A methionine, flanked by a glycine and a valine in a largely nonpolar loop, marks the site addressed here on an inorganic diphosphatase from Acidobacteriaceae. The binder is a nanobody, numbered sequentially rather than by an antibody scheme. All structures and binding outcomes are computational predictions, not assay results.

Target sequence: MKSLTDPTKLKPINKKDDLLQVIIETPAGSRNKFAYDPDQGIFALKKVLPAGMVFPYDFGFLPQTIAPDGDPLDVLLLMDEPAFPGCAVHARLIGVIEGEQLDGKKKIRNDRCRCCRSQSHVR

Starting nanobody: QVQLVESGGGLVQAGGSLRLSCAASGITFILNIMAWYRQDPGKQRALVARINNEGITHYDDSVKGRFTISRDNAKNTVHLQMNSLKPEDTAVYYCNALNFLRDIEYWGQGTQVTVSS

Predicted structure:
Amino acid sequence: MKSLTDPTKLKPINKKDDLLQVIIETPAGSRNKFAYDPDQGIFALKKVLPAGMVFPYDFGFLPQTIAPDGDPLDVLLLMDEPAFPGCAVHARLIGVIEGEQLDGKKKIRNDRCRCCRSQSHVR
Amino acid sequence: QVQLVESGGGLVQAGGSLRLSCAASGITFILNIMAWYRQDPGKQRALVARINNEGITHYDDSVKGRFTISRDNAKNTVHLQMNSLKPEDTAVYYCNALNFLRDIEYWGQGTQVTVSS
């Protein structure tokens, strides 16, 4: 049982340096979309992007968070080199991508994504 | 409400040019791969070109070198510059958006392009 780690339960903030801990799902340059499958406890191939297209950034999630759709909050990571599915990256929040939908004159939020820049501590 | 509104279609002589435009609303544009598809009479819809938010493009071989896809992320628009048009380019052209993060796809209503001999 000690080999089983639920990445959605990891700490989202390191209190010592206030960095976010982001779990990578899909690395930049990947045509494959990988995502954490909580039922199986693994990262799985979910989709393949159309021909000629790749993920432009590393994307992942922030543990211990819940977006309105029930999934953890999405994070776009700016990294010097792509990571891999399941990789934990310490990152600083630098912005938010906010999407909106309109229903008549009212704004209905959707498609939120946090923008973070990775921080290297192991050098 | 998501809307993709195409414009710029019409009748043009072979060898001529047209520029199609698609105005997008109700989507987070930068999270979408934008594309143009066309439907030839009596055939299924076929890819013409794709462009991601960073400007990486992909073209069907039949239009390479003649068509150019582009996007303006500030204006939420995507364009298809069609040069050296041939009668076989006659089709209904559709704007397409694919949210690569959410796997949600949207379609426009289409605009007719007719290339006469």

The target's methionine, M53, lies in a loop running from L49 to Y57, near strands bearing K33, K47, F59, L76 and I97. The nanobody initially meets this loop with I33 of CDR1, R50, E54 and H58 of CDR2, and L98 and F100 of CDR3. Each candidate edits the incumbent, the best nanobody so far, and is compared with it.

## Candidate 1

With T28→P in CDR1, H58→Y in CDR2 and D103→F in CDR3, predicted binding is stronger. D103 forms a salt bridge with target K33 and touches K47; phenylalanine gives up the bridge but lies against both lysines, V48 and L49. The lysines' hydrocarbon stems may suit a ring. Y58 keeps the histidine's contacts with target A51 and G52, while position 28 moves from target G99 to D111. No edit is isolated, and all three carry forward.

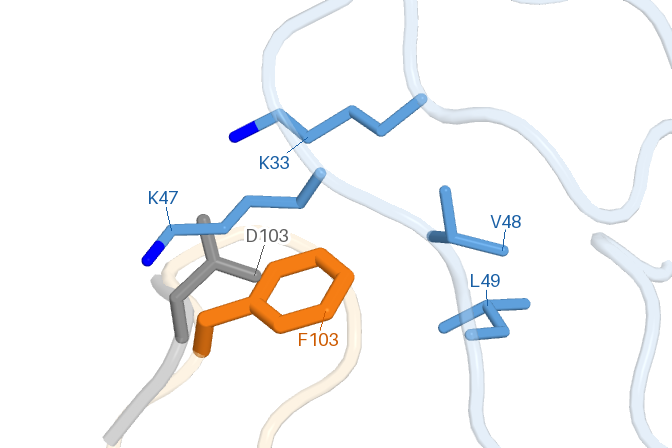
D103→F beside target K33, K47, V48 and L49, with the old side chain gray, the new one orange and target residues blue. Each close-up shows one of several predicted models, with close polar atoms joined by dashes; some don't hold up in repeat predictions, and the text doesn't count them.

## Candidate 2

The CDR3 edits L98→P and F103→N are predicted to be severely damaging. No reliable binding arrangement emerges. Proline may distort CDR3 where leucine meets target P50, and asparagine offers little nonpolar surface to target V48 and L49.

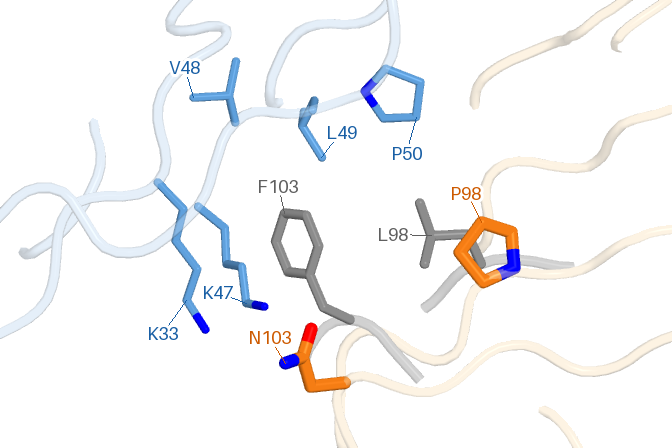
F103→N and L98→P laid onto the earlier pose, with target K33, K47, V48, L49 and P50.

## Candidate 3

Combining I56→R in CDR2 with L101→I in CDR3 is predicted to be advantageous. I56 only grazes the target loop, whereas arginine reaches the backbone of G52 with a hydrogen bond and rests on V54. Position 101 keeps its backbone hydrogen bond to target K33 and its contact with F59, trading C113 for L76. Nanobody R102 also gains a salt bridge with target D111, though F100 leaves target F59. Both edits join the incumbent.

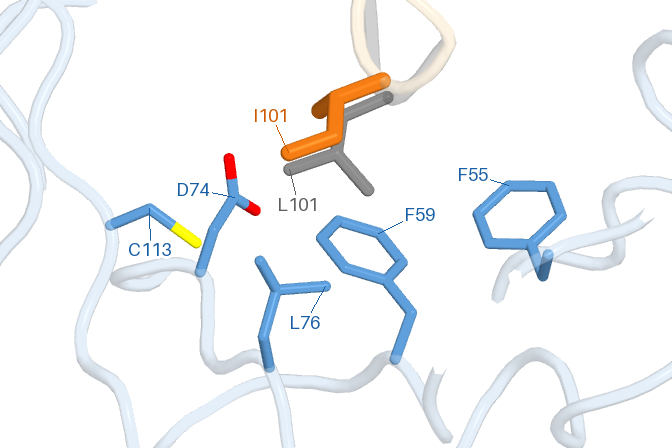
L101→I with target F55, F59, D74, L76 and C113.

## Candidate 4

The nanobody is predicted to bind far worse with L31→F in CDR1 and L98→I in CDR3. The original leucines touch target I97 and P50, respectively, but the variant cannot be placed with confidence. Added bulk at 31 or branching nearer the backbone at 98 could disturb the fit.

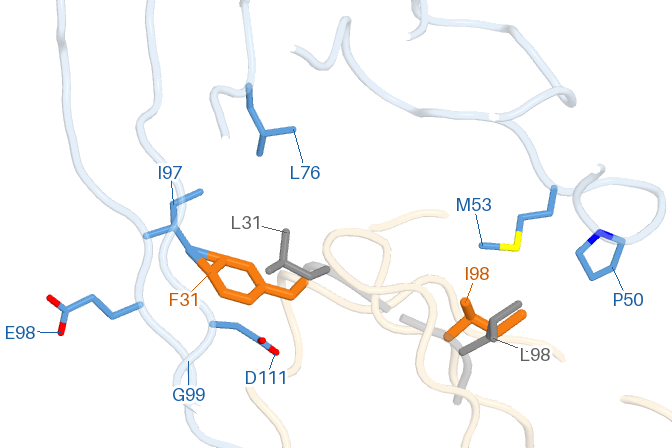
L31→F and L98→I with target P50, M53, L76, I97, E98, G99 and D111.

## Candidate 5

Predicted binding is weaker when L31→F is paired with I101→T. F31 keeps target I97 and adds L76 and C113. T101 retains the backbone bond to target K33 and the F59 contact, but loses L76, plausibly because threonine is smaller and more polar. The milder loss than in candidate 4 casts suspicion on L98→I there.

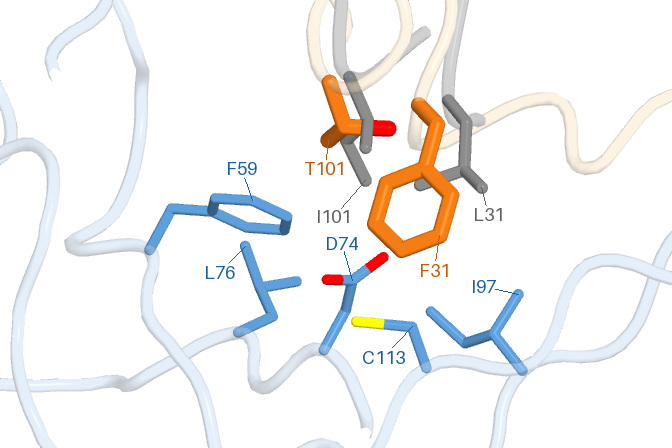
I101→T and L31→F with target F59, D74, L76, I97 and C113.

## Candidate 6

P28→I and Y58→T make predicted binding much weaker. I28 exchanges target G99 for I97, E98 and D111, while T58 slips from target A51 toward M53. Nanobody R50 loses its hydrogen bond to the target A51 backbone, and N53 its bond to target Y57. The ring at 58 may help seat CDR2.

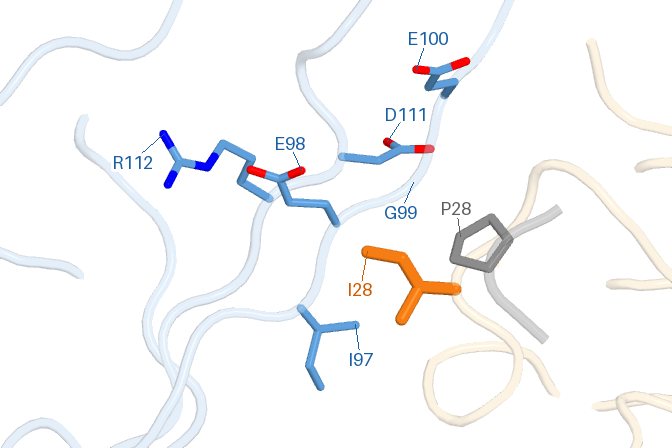
P28→I with target I97, E98, G99, E100, D111 and R112.

## Candidate 7

With T57→W in CDR2 and R102→D in CDR3, the nanobody is predicted to bind better. R102 bridges to target D69 and D111 but also lies near the like charge of R109; aspartate gives up all of this and merely brushes target R112. Nanobody F100 gains target L76. Relief of repulsion may contribute, but tryptophan, like threonine, scarcely meets target M53, and the contacts do not fully explain the gain. Both edits are kept.

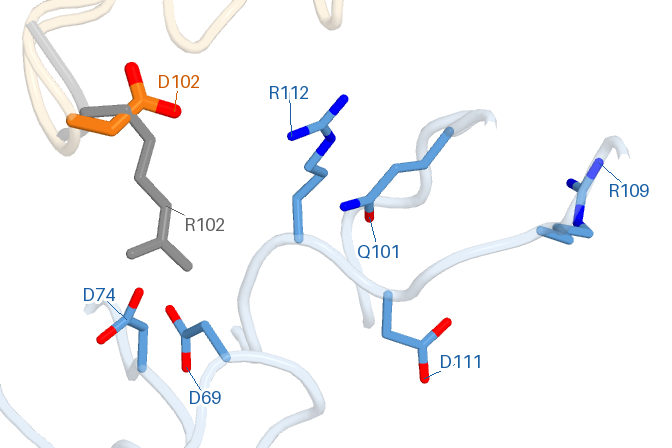
R102→D with target D69, D74, Q101, R109, D111 and R112.

## Candidate 8

Two CDR2 edits, N52→F and R56→H, are predicted to be highly damaging. The complex has no dependable model. N52 sits at the edge of contact with target M53, V54 and P56, where a ring may lack room, and histidine may fall short of the arginine's reach to V54.

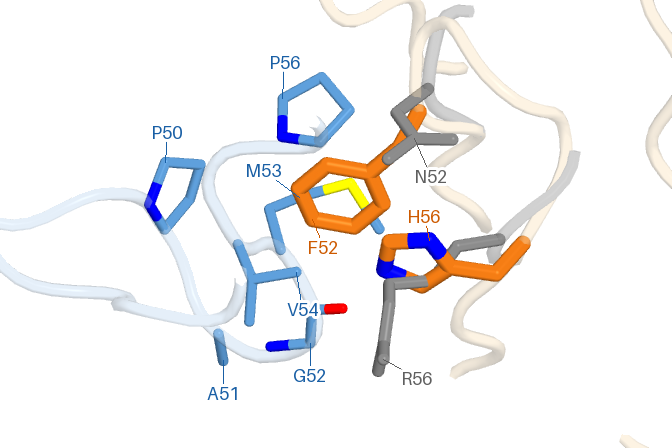
R56→H and N52→F laid onto the earlier pose, with target P50, A51, G52, M53, V54 and P56.

## Candidate 9

For I33→Y, R56→F and I101→T together, predicted binding is far weaker. Y33 keeps target M53 and adds a hydrogen bond to the V54 backbone, but F56 finds no lasting partner and T101 again loses target L76. Nanobody R50, E54 and Y58 withdraw from target P50, P56 and A51, respectively, suggesting that CDR2 sits less closely.

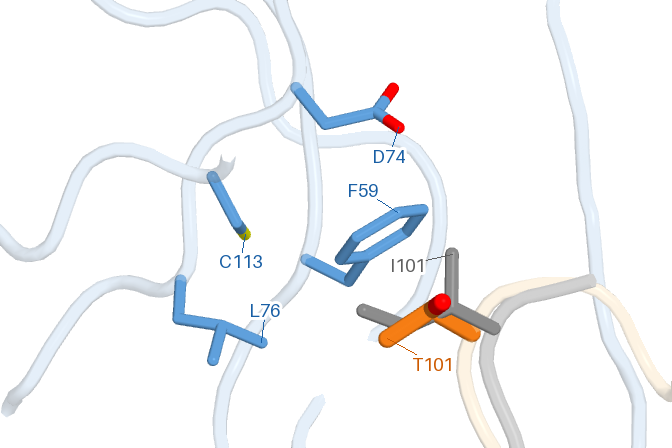
I101→T with target F59, D74, L76 and C113.

## Candidate 10

A candidate carrying N52→Q, Y58→T and the reversion I101→L is predicted to bind much worse. Q52 meets target M53 and bonds to the V54 backbone, yet T58 only skims the loop and L101 returns from target L76 to C113. The hydrogen bonds from nanobody R50 to target A51 and from E54 to target Y57 disappear. The new bond evidently does not compensate.

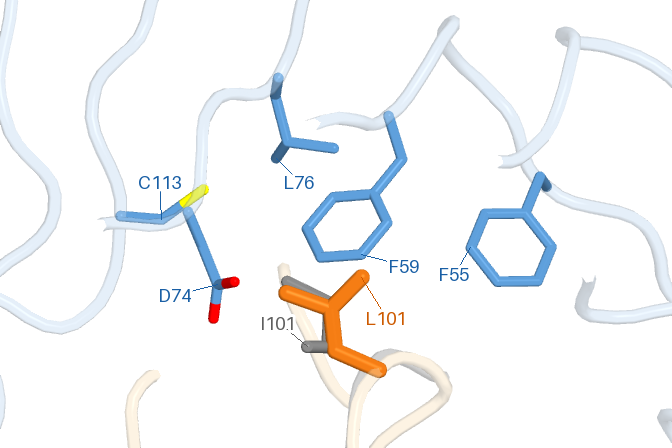
I101→L with target F55, F59, D74, L76 and C113.

## Candidate 11

I33→L and F100→N are predicted to be severely damaging. The variant's placement is uncertain. In the incumbent, I33 rests against target M53 and F100 against F55, P56 and L76. A small amide is probably a poor partner for that nonpolar patch, although the reshaped side chain at 33 may also matter.

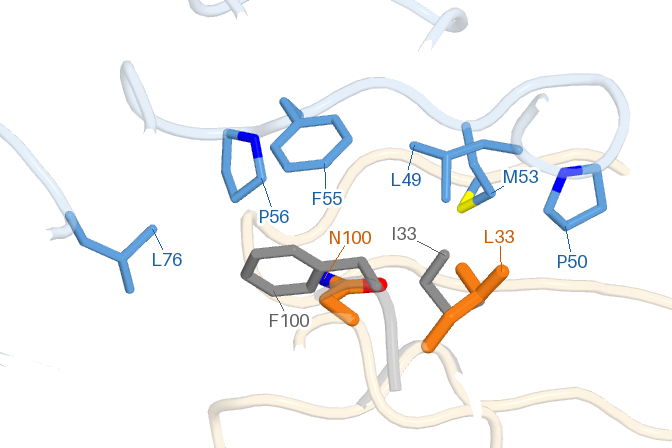
F100→N and I33→L laid onto the earlier pose, with target L49, P50, M53, F55, P56 and L76.

## Candidate 12

Predicted binding becomes far weaker with Y58→R and L98→W. No trustworthy complex results. Arginine replaces the flat ring lying over target A51 and G52 with a flexible, charged chain, and tryptophan may be too large for leucine's place beside target P50.

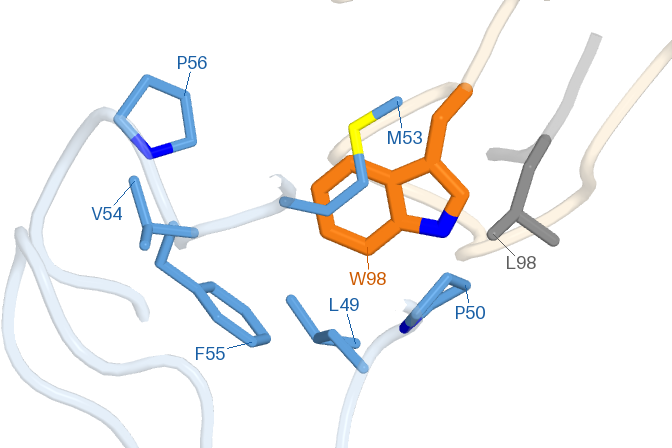
L98→W with target L49, P50, M53, V54, F55 and P56.

## Candidate 13

Y58→G with F100→M gives a nanobody predicted to bind much worse. Glycine abandons target A51 and G52, and nanobody R50 loses its bond to A51, as it does in both candidates with threonine at 58. M100 still touches target F55 and P56, but neither it nor I101 reaches L76.

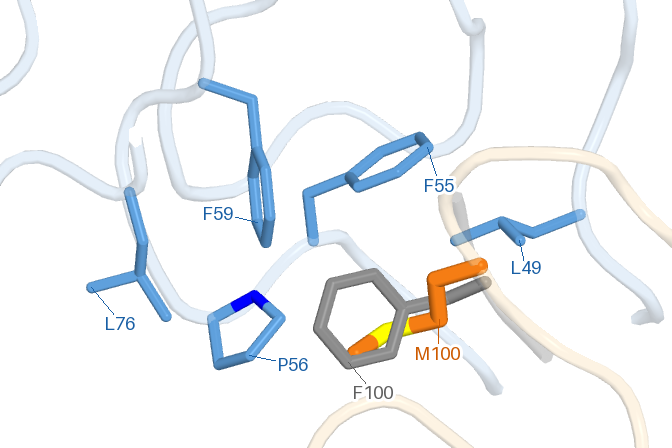
F100→M with target L49, F55, P56, F59 and L76.

## Candidate 14

The combination of N52→Y, L98→I and F103→L is predicted to be highly damaging. With no credible pose, causes remain conjectural. Tyrosine may crowd the target loop near M53, isoleucine may fit poorly against target P50, and leucine offers less surface than phenylalanine to target K33 and K47.

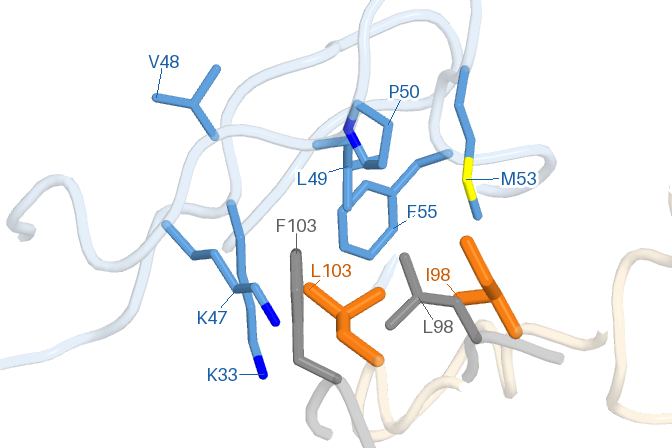
F103→L and L98→I with target K33, K47, V48, L49, P50, M53 and F55.

## Candidate 15

With P28→L and F100→L, predicted binding is weaker. L28 settles against target I97, E98, G99 and R112, a region proline hardly touches. L100 keeps target F55 and P56 and adds L49, but both it and I101 lose L76, and nanobody E54 leaves target Y57. Leucine appears to be only a partial substitute for the ring.

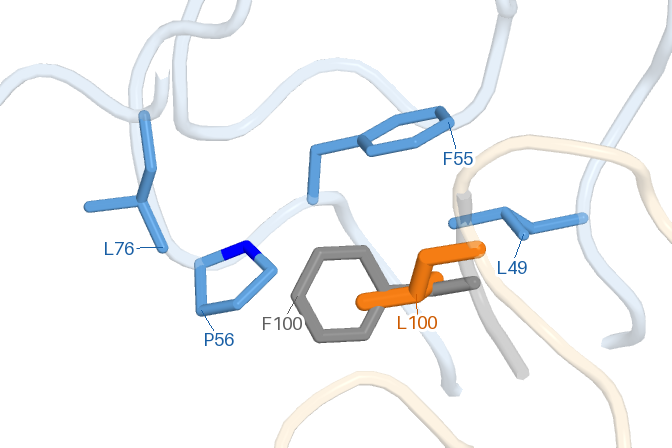
F100→L with target L49, F55, P56 and L76.

## Candidate 16

The neighboring CDR2 edits G55→R and R56→F leave predicted binding far weaker. The pose shifts. R55 grazes target M79 and D80, where glycine has no steady partner, and F56 extends from target V54 to A28, G29 and P56. Meanwhile nanobody R50, N53 and E54 lose target P50, Y57 and P56, respectively, so the new contacts seem to come at the expense of established ones.

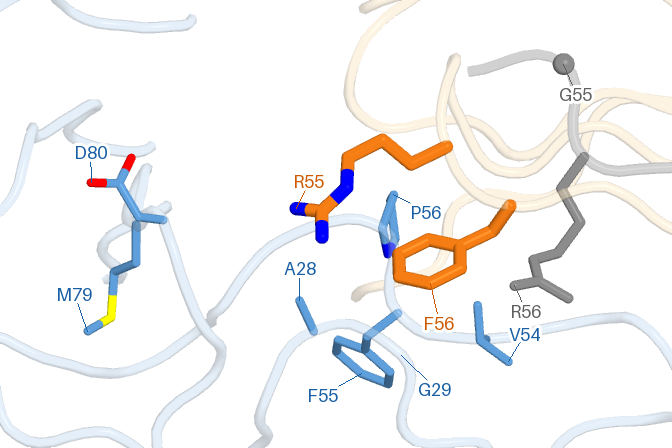
R56→F and G55→R with target A28, G29, V54, F55, P56, M79 and D80.

## Candidate 17

After R50→S and N52→K in CDR2, the nanobody is predicted to bind far worse. Its position on the target is unresolved. Serine is probably too short to replace an arginine that lies along target P50 and M53 and bonds to the A51 backbone, while lysine brings charge toward a nonpolar loop.

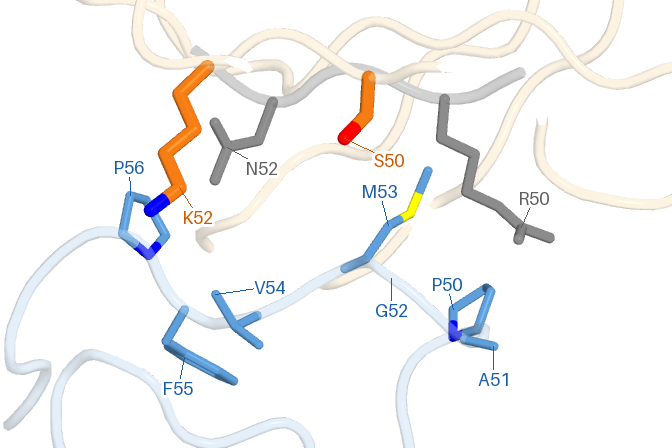
R50→S and N52→K with target P50, A51, G52, M53, V54, F55 and P56.

## Candidate 18

N52→S and F100→Q are predicted to be severely damaging. Again no convincing arrangement is found. Glutamine, like asparagine earlier, would present an amide to target F55, P56 and L76. Serine is unlikely to crowd the target loop, so any cost at 52 may involve the shape of CDR2 itself.

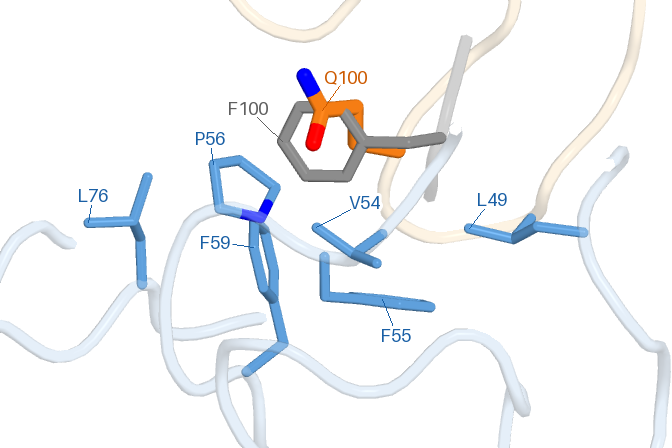
F100→Q with target L49, V54, F55, P56, F59 and L76.

## Candidate 19

Predicted binding is weaker with N53→T in CDR2 and F103→W in CDR3. T53 touches target P56 and Y57 but lacks the asparagine's hydrogen bond to Y57. W103 keeps target K33, K47 and L49 while losing V48. Nanobody N52 gains a bond to the target V54 backbone, but F100 and I101 both leave L76, perhaps because the larger ring nudges CDR3.

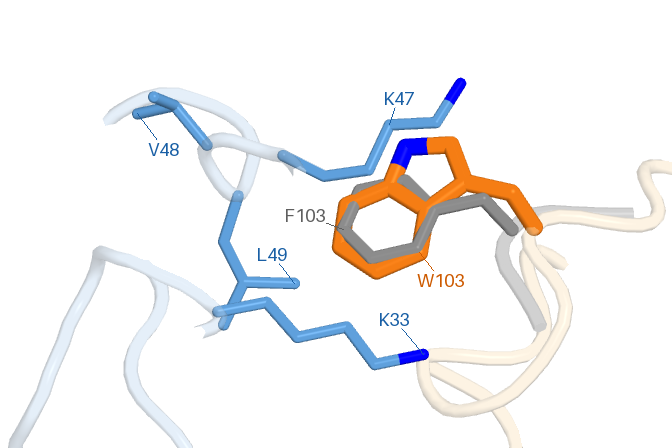
F103→W with target K33, K47, V48 and L49.

## What the predictions favor

The best design is candidate 7, which carries T28→P, I56→R, T57→W, H58→Y, L101→I, R102→D and D103→F. It is predicted to bind far better than the starting nanobody, with a confidently modelled interface.

Final nanobody: QVQLVESGGGLVQAGGSLRLSCAASGIPFILNIMAWYRQDPGKQRALVARINNEGRWYYDDSVKGRFTISRDNAKNTVHLQMNSLKPEDTAVYYCNALNFIDFIEYWGQGTQVTVSS

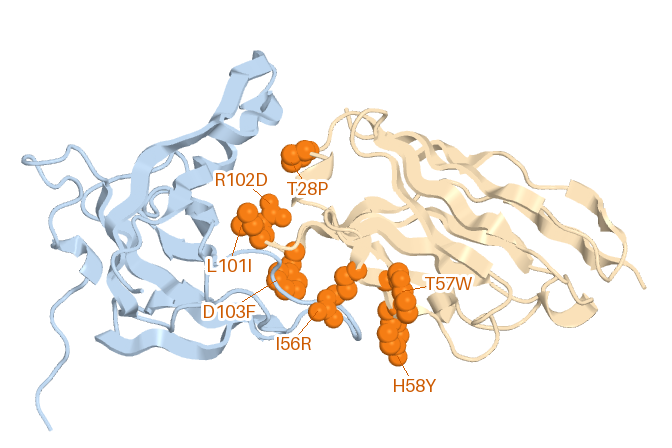
The whole final complex, with the target pale blue, the nanobody pale orange and side chains that differ from the start as orange spheres.

Because edits always come in groups, preferences at single positions are inferences. In CDR3, the predictions favor a nonpolar face: L98 against target P50, F100 against F55, P56 and L76, I101 against F59 and L76 with a backbone bond to K33, and F103 across K33, K47, V48 and L49. The salt bridges from positions 102 and 103 appear dispensable. In CDR1, aliphatic I30 and L31 meet target I97, and I33 meets M53.

In CDR2, the predictions favor R50 bonded to the target A51 backbone, an aromatic ring at 58 over A51 and G52, R56 reaching V54, and polar N53 and E54 bonded to target Y57. N52 is best retained despite its faint contacts, since every candidate that replaces it is predicted to bind far worse.

The changes to avoid are replacing L98, placing polar side chains at 100 or 101, removing the ring at 58, and gaining new contacts at the cost of those with target L76, A51 and Y57.